Scientist: What is the surface that our minibinder covers on the PTS sugar transporter subunit IIA from an unclassified Rothia?

The target sequence is: MFGFRRKKRTATLSTASYTPEELFSPVQGTYKPLNLVGDPVFSSGLLGEGYAVEATEKTINAPVSGRIVLIQNTLQACAICTPQGAEVLIHIGVDVAQRNHYGLKALVETGTQITAGEPLLRISREKEYASTPLPEVMVMVTNMKNFGVNITNNDVREVSSGEHIGYTKPR

The starting binder is: DIDEYVEKLKDIFKRKDLSALEKIILAWDVYDDFKKKHGGSFSDEEVVQLWAKMIELILDFLLN

Predicted structure:
């Protein structure tokens, strides 16, 4: 009689497990499609579908709700696992030489829940580095076999922190 | 075992016969295989650890 449970469970997983989840701008700045980032690691989509915002503010907020599962020791990367199972990577900047100019500080701890729009990281750049442009903030859904991204408006444009960008796209 | 998979990831990034794209594709295959064997859940601590290691290797290779 075990075939009935397997059949029912498979159908439930196919229909109930994959709901699109909202993605937001992590920071005020200039939105651009990920393919316009100046580094081929990010621009080619090798780490997943996503988007970038060239920051004009120093507080970087969660682009999606979920559990914080990683904060890299260098603070350039952190990851959020969403309730639907999307594995979201947030990456700060592409230029290793400028990393030390940002003075990155974590505002959260690994293992905690976060709601989209809540503060995640802060750039504490000193005045002596004011001429260094603030970084691109990249948002990517890394488990690309299961999820893509649907972008509502993919034009280069100004966005506010917490502005709606699009949705995760279950596959 | 996670140590076996970590070594598979490290070996991929040592290969001189692979392009950057090929290395990343193979690394994702290693991670996906491990994740499937562990119920496909990112809530599994070993799955998260392997994912984190893979991301570190990719970023170290391509940005440094």
């Amino acid at each position: 009689m075990f075939g009935f449970r397997r059949k029912k469970r498979t159908a439930t997983l196919s229909t109930a497990s994959y709901t699109p989840e909202e993605l937001f701008s992590p920071v005020q700045g200039t939105y651009k499609p990920l393919n316009l980032v100046g580094d081929p690691v990010f621009s080619s989509g090798l780490l997943g579908e996503g988007y970038a915002v060239e920051a004009t503010e120093k507080t970087i907020n969660a682009p999606v709700s979920g559990r914080i599962v990683l904060i890299q020791n260098t603070l350039q990367a952190c990851a959020i696992c969403t309730p639907q199972g999307a594995e979201v990577l947030i990456h700060i900047g592409v230029d290793v030489a400028q990393r030390n100019h940002y003075g990155l500080k974590a505002l959260v701890e690994t293992g905690t829940q976060i709601t989209a729009g809540e503060p995640l990281l802060r750039i504490s750049r000193e005045k002596e580095y004011a001429s260094t442009p603030l970084p691109e903030v990249m948002v990517m859904v890394t488990n690309m076999k299961n999820f893509g991204v649907n972008i509502t408006n993919n034009d280069v444009r100004e966005v506010s922190s917490g502005e709606h960008i699009g949705y995760t796209k279950p596959r | 075992d996670i140590d076996e998979y970590v070594e598979k990831l490290k070996d991929i990034f040592k290969r001189k016969d692979l392009s950057a794209l090929e290395k990343i594709i193979l690394a994702w295959d290693v991670y996906d295989d491990f994740k499937k064997k562990h119920g496909g859940s990112f809530s599994d601590e070993e799955v998260v650890q392997l994912w984190a290691k893979m991301i570190e290797l990719i970023l170290d290779f391509l940005l440094n």

Colleague: It is mostly strands and loops, mixing hydrophobic target residues such as Leu70 and Leu89 with charged ones such as Arg67, Glu87 and Lys145. All structures and binding outcomes here are computed, not measured.

Scientist: The starting binder is our first working design. What do the substitutions I24F and D32E do to it?

Colleague: They are expected to reduce affinity, so neither is kept. Both lie in helix 2, but neither binder can be placed reliably on the target, so contacts offer no explanation.

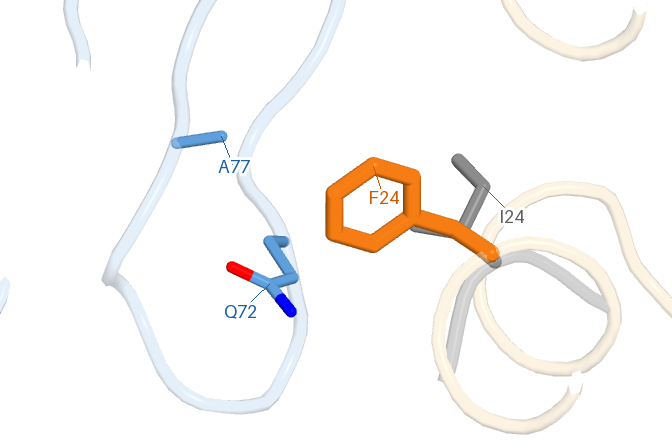
I24F near target Gln72 and Ala77, with the old binder laid onto the new pose, the old side chain gray, the new orange and target residues blue. Dashes in these pictures mark polar contacts in a single prediction; some don't hold up in repeat predictions, and the text doesn't count them.

Scientist: What about D32Y, W51F, L59A and N64L?

Colleague: Another predicted loss, with the binding position still too uncertain to interpret. The starting sequence stays.

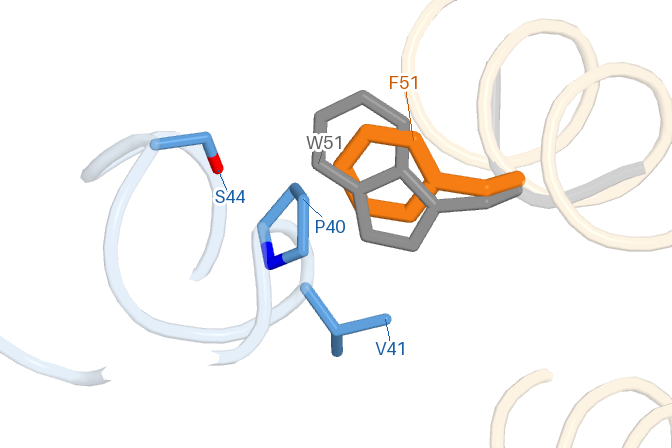
W51F near target Pro40, Val41 and Ser44, with the old binder laid onto the new pose.

Scientist: And I25R with W51R?

Colleague: This variant is predicted to boost binding greatly, and becomes the working design. The binder now has a credible position. Its Arg51, in helix 3, forms a salt bridge with target Glu87 and rests against target Asn143, while its Arg25 only grazes target Leu46. The charge pair is a plausible anchor, though the substitutions aren't tested separately.

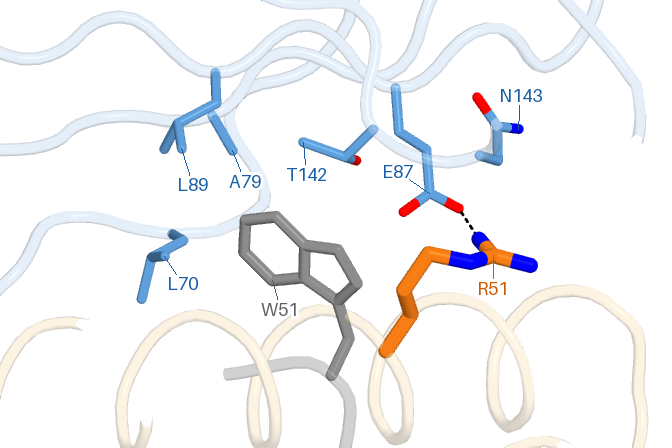
W51R among target residues including Glu87, Thr142 and Asn143.

Scientist: What comes of K35R, F42P and S43R?

Colleague: A large predicted gain, and all three carry forward. None of these positions held a lasting contact before. Now, in the binder's loop, Pro42 nestles against target Tyr18, Gly85, Asn146 and Phe147, and Arg43 meets target Tyr18 and Gln84. Binder Arg35 just brushes target Lys145 and Asn146.

The binder also shifts: its Leu21 loses packing, while its Trp28 reaches target Asn143, its Val48 meets target Cys81, and its Arg51 hydrogen-bonds to the target's Gly85 backbone. Proline may stiffen the loop in a shape that fits.

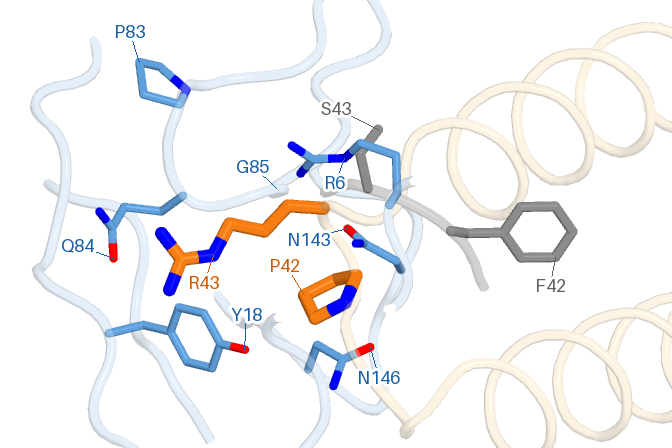
F42P and S43R near target Tyr18, Gln84, Gly85 and Asn146, with the old binder laid onto the new pose.

Scientist: How do R35L and R51Q fare?

Colleague: They are predicted to impair binding and are dropped. Binder position 35 stays marginal. Gln51 hydrogen-bonds to target Glu87 and Thr142, but gives up the salt bridge and the bond to target Gly85. Neutral hydrogen bonds seem a poor replacement for arginine's charge and reach.

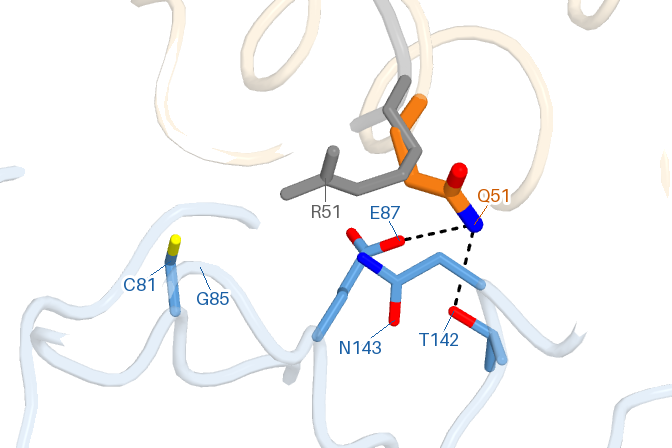
R51Q beside target Gly85, Glu87, Thr142 and Asn143.

Scientist: What about P42I, R43L and I55E?

Colleague: Affinity is expected to fall sharply, so the working design stands. The binder's loop loses target Asn146 and Gln84. Its Glu55 keeps isoleucine's neighbours, target Leu70, Leu89 and Thr142, but puts a negative charge against those leucines and near target Glu87, which is probably costly.

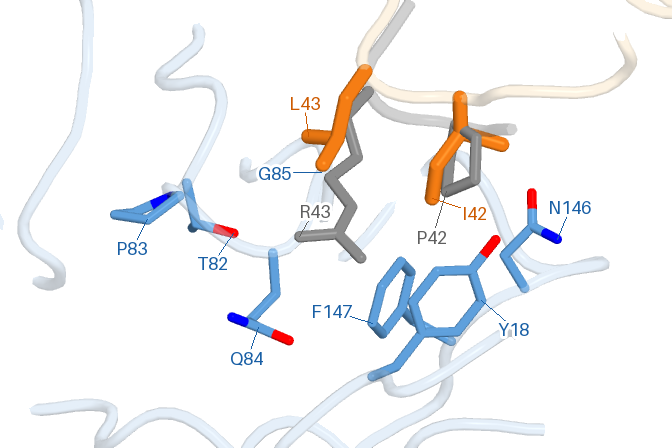
P42I and R43L near target Tyr18, Gln84, Gly85, Asn146 and Phe147.

Scientist: And A20V, L21E, I55L and L63S?

Colleague: Together they are expected to enhance affinity, and all join the working design. Binder Leu55 keeps the hydrophobic contacts and also reaches target Glu87. Binder Ser63 trades packing against target His91 for a hydrogen bond to target Gln72. The binder's Glu21 lies more fully against target Leu46, which its Val20 skims. Elsewhere, its Leu62 gains target Leu47, though contacts with target Tyr18 and Arg99 are lost. No single substitution can take the credit.

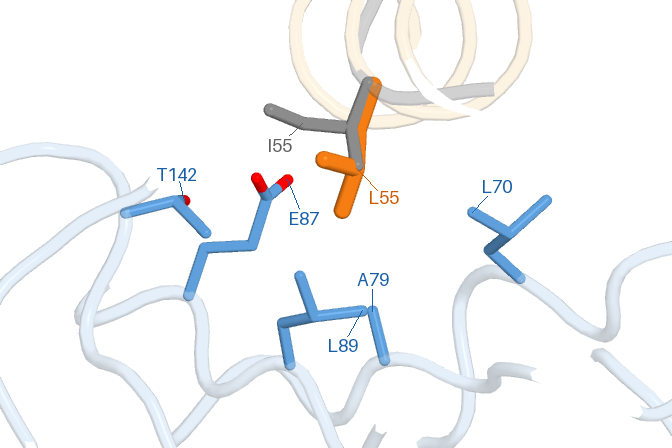
I55L among target Leu70, Ala79, Glu87, Leu89 and Thr142.

Scientist: What do V48I and M54A do?

Colleague: Predicted binding hardly moves, and neither is kept. Binder Ile48 sits against target Cys81 as valine does, and position 54 has no lasting contact either way. Nearby contacts rearrange without net benefit.

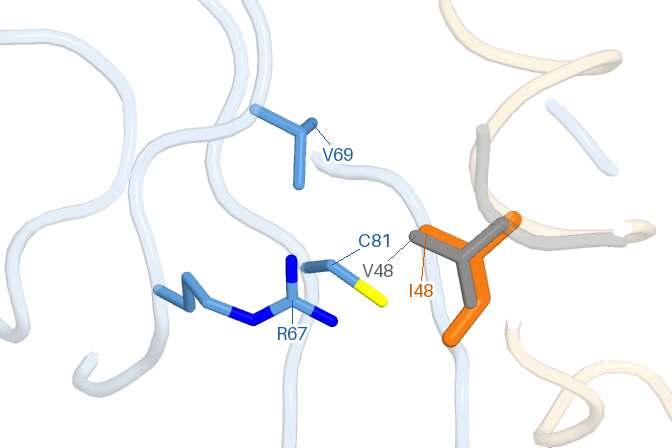
V48I beside target Arg67, Val69 and Cys81.

Scientist: And D1M with H38M?

Colleague: No appreciable change is predicted, so the working design holds. Neither position engages the target before or after.

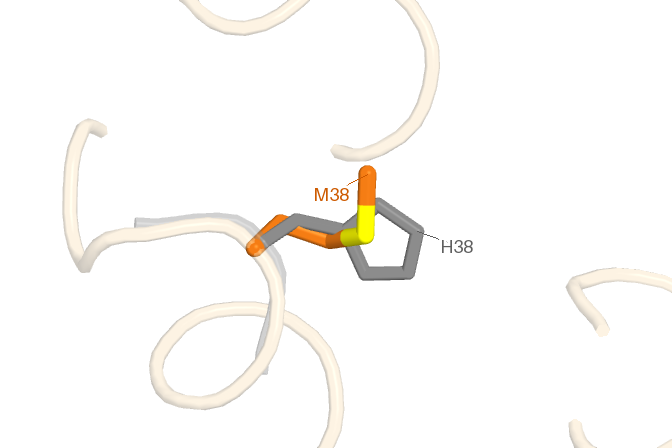
H38M, with no target residue close enough to draw.

Scientist: How about E21A, R51D, L62M and S63D?

Colleague: These are predicted to diminish binding severely and are discarded. Binder Asp51 faces target Glu87 with a like charge where arginine made a salt bridge, the likeliest cause. Binder Ala21 still meets target Leu46, and Met62 exchanges target Leu47 for target Phe42. Binder Asp63 adds a salt bridge to target Arg99, which doesn't rescue the variant.

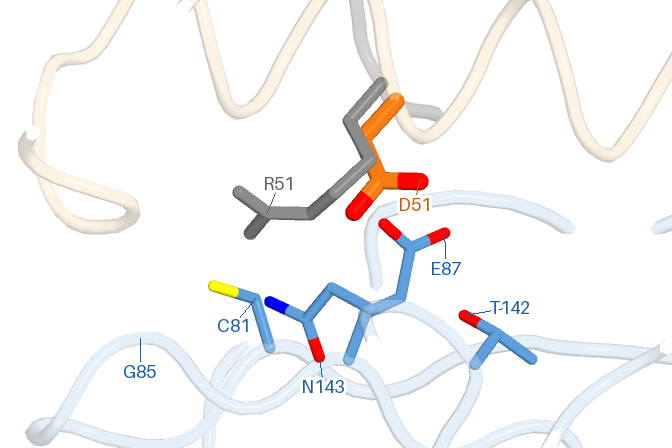
R51D near target Gly85, Glu87 and Asn143.

Scientist: What happens with S41D and D60N?

Colleague: Expected affinity stays level, and neither carries forward. Binder position 41 remains off the target. Asn60 hydrogen-bonds to target Gln72 just as aspartate does, suggesting that this contact needs no charge.

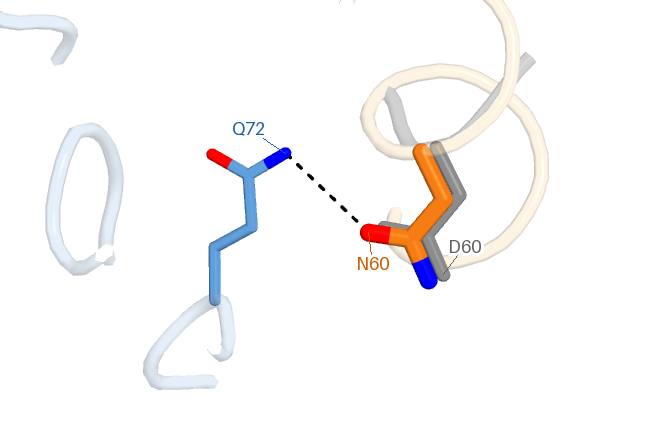
D60N beside target Gln72.

Scientist: And D1M, K10R and V48I?

Colleague: The prediction is essentially unchanged, and so the working design stays. The first two make no stable contact, and binder Ile48 again preserves the packing against target Cys81.

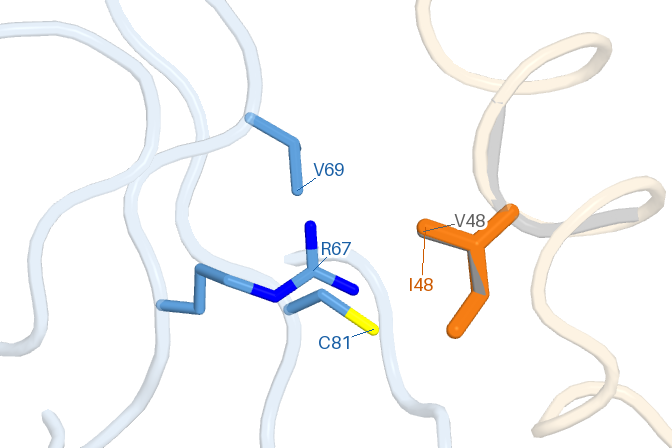
V48I with target Arg67, Val69 and Cys81.

Scientist: What of R43W, E45D, V48A and L55Y?

Colleague: That is a predicted loss, so they are set aside. The binder shifts, and its Tyr55 hydrogen-bonds to target Glu87 and Thr142 but leaves target Leu89. Its Trp43 moves from target Gln84 to target Arg67 and Cys81. Meanwhile its Asp45 loses glutamate's salt bridge to that arginine, and its Ala48 loses the cysteine, perhaps because both side chains are too short.

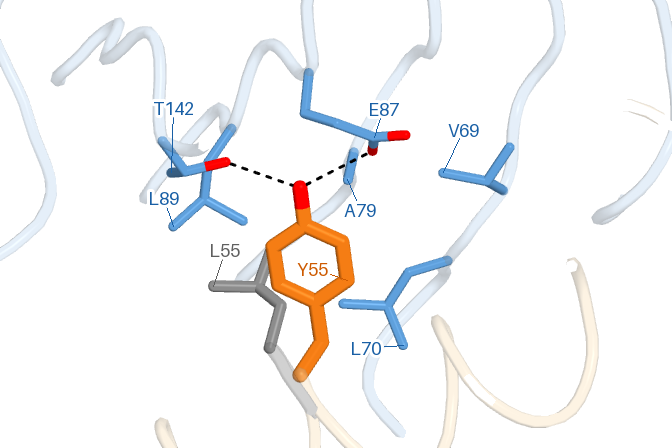
L55Y among target Leu70, Ala79, Glu87, Leu89 and Thr142.

Scientist: How do S41G, E56K and S63A compare?

Colleague: They are predicted to be neutral and aren't adopted. Binder Gly41 grazes target Tyr18, and position 56 leans on target Leu70 with either charge. Binder Ala63 gives up the hydrogen bond to target Gln72 for faint contacts, so that bond looks dispensable.

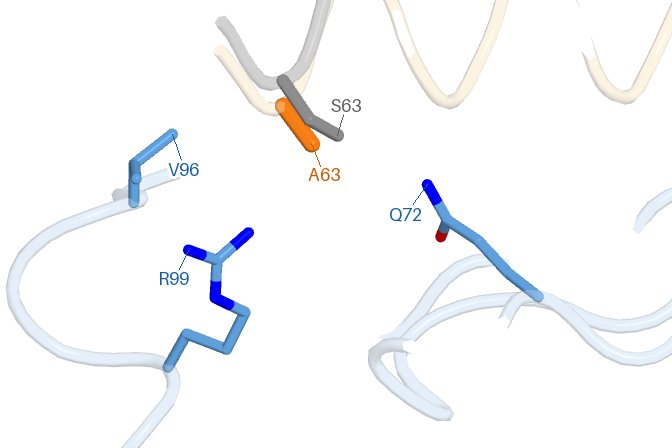
S63A near target Gln72, Val96 and Arg99.

Scientist: And E45K, L55I, L59Q and L62P?

Colleague: A large predicted loss, and the variant is dropped. It has no reliable placement, so any reason is inferred from the old contacts. Lysine reverses the charge that paired with target Arg67, glutamine replaces a leucine lying against target Leu89, and proline may distort helix 3 where it covered target Val41 and Leu47.

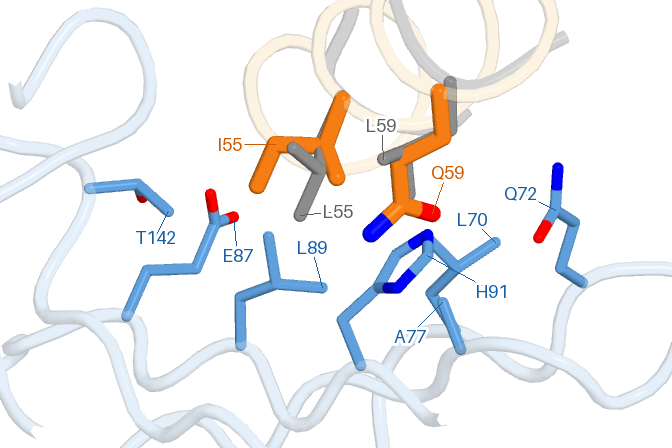
L55I and L59Q near target Leu70, Glu87 and Leu89, with the variant laid onto the earlier design's pose.

Scientist: What about W28F and D33E?

Colleague: Binding is expected to be much the same, so neither stays. Binder Phe28 settles against target Met144 in place of target Thr142 and Asn143, so a smaller ring seems tolerated. Position 33 remains out of contact.

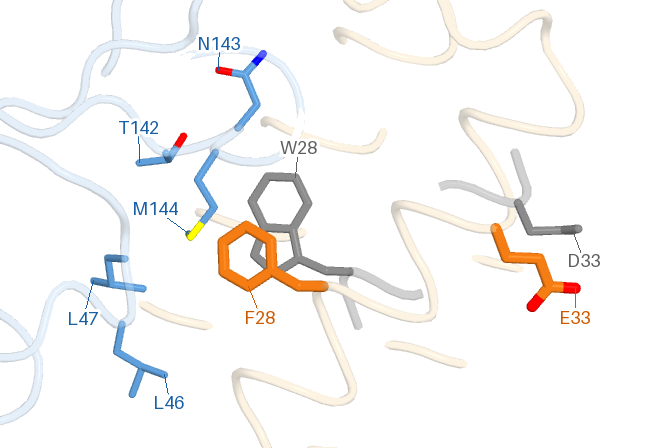
W28F and D33E with target Leu46, Leu47, Thr142, Asn143 and Met144.

Scientist: And S41D paired with V48I?

Colleague: Neither gain nor loss is predicted, and the working design remains. Binder Asp41 finds no partner, and Ile48 keeps valine's contact with target Cys81.

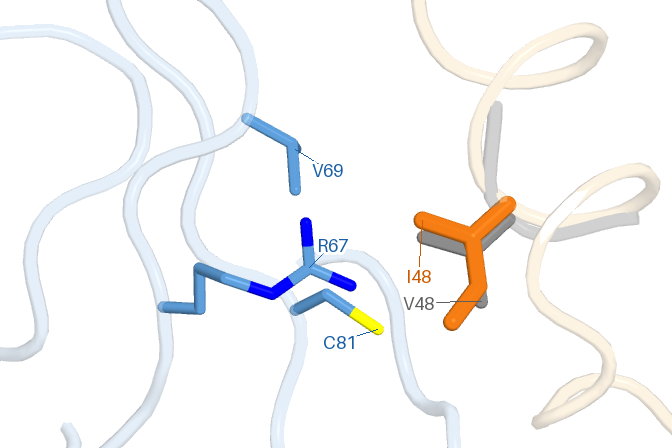
V48I next to target Arg67, Val69 and Cys81.

Scientist: What do V20L, R43W, D44V and E45I give?

Colleague: They are predicted to impair binding greatly and aren't kept. Binder Leu20 lies more closely against target Leu46, Trp43 leaves target Gln84 for target Arg9 and Thr10, and position 44 stays unengaged. Binder Ile45 cannot form the salt bridge with target Arg67, and contacts with target Gln72 and Leu47 are lost farther along helix 3. Any of these losses may contribute.

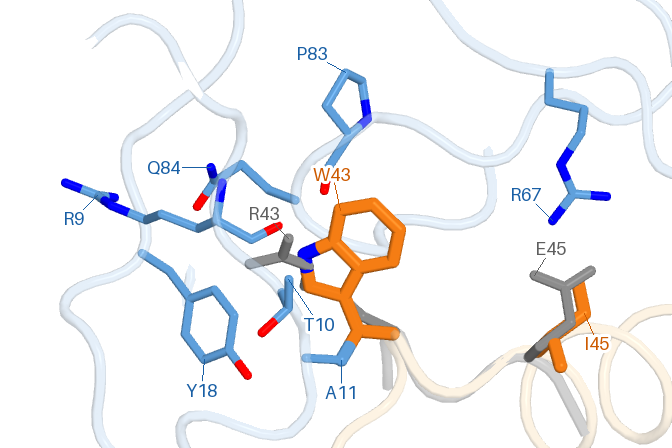
R43W and E45I near target Arg9, Thr10, Arg67 and Gln84.

Scientist: Which design comes out best overall?

Colleague: The one carrying A20V, L21E, I25R, K35R, F42P, S43R, W51R, I55L and L63S. Its interface is confidently modelled, and it is predicted to bind far better than the start.

Its sequence is: DIDEYVEKLKDIFKRKDLSVEEKIRLAWDVYDDFRKKHGGSPRDEEVVQLRAKMLELILDFLSN

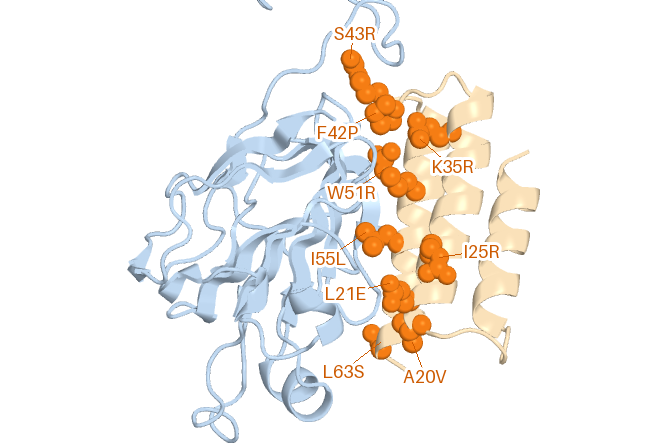
The whole final complex, with the target pale blue, the binder pale orange and side chains that differ from the start as orange spheres.

Scientist: So what does this target want from a binder?

Colleague: The predictions favor an interface carried by helix 3, with hydrophobic packing beside matched charges. That means arginine at binder position 51 for target Glu87 and Gly85, glutamate at 45 for target Arg67, and leucines at 55, 59 and 62 over target Leu70, Leu89, Val41 and Leu47. Valine or isoleucine suits position 48. The binder's loop does best with Pro42 and Arg43, while helix 2 adds an aromatic ring at 28 and pairs Asp32 with target Lys145. Positions 41, 56, 60 and 63 appear more forgiving.

The predictions disfavor acidic side chains at 51 or 55, near target Glu87, as well as giving up the salt bridges from 45 and 51, or replacing the helix 3 leucines with polar residues or proline. Because the substitutions come in groups, each of these preferences is an inference.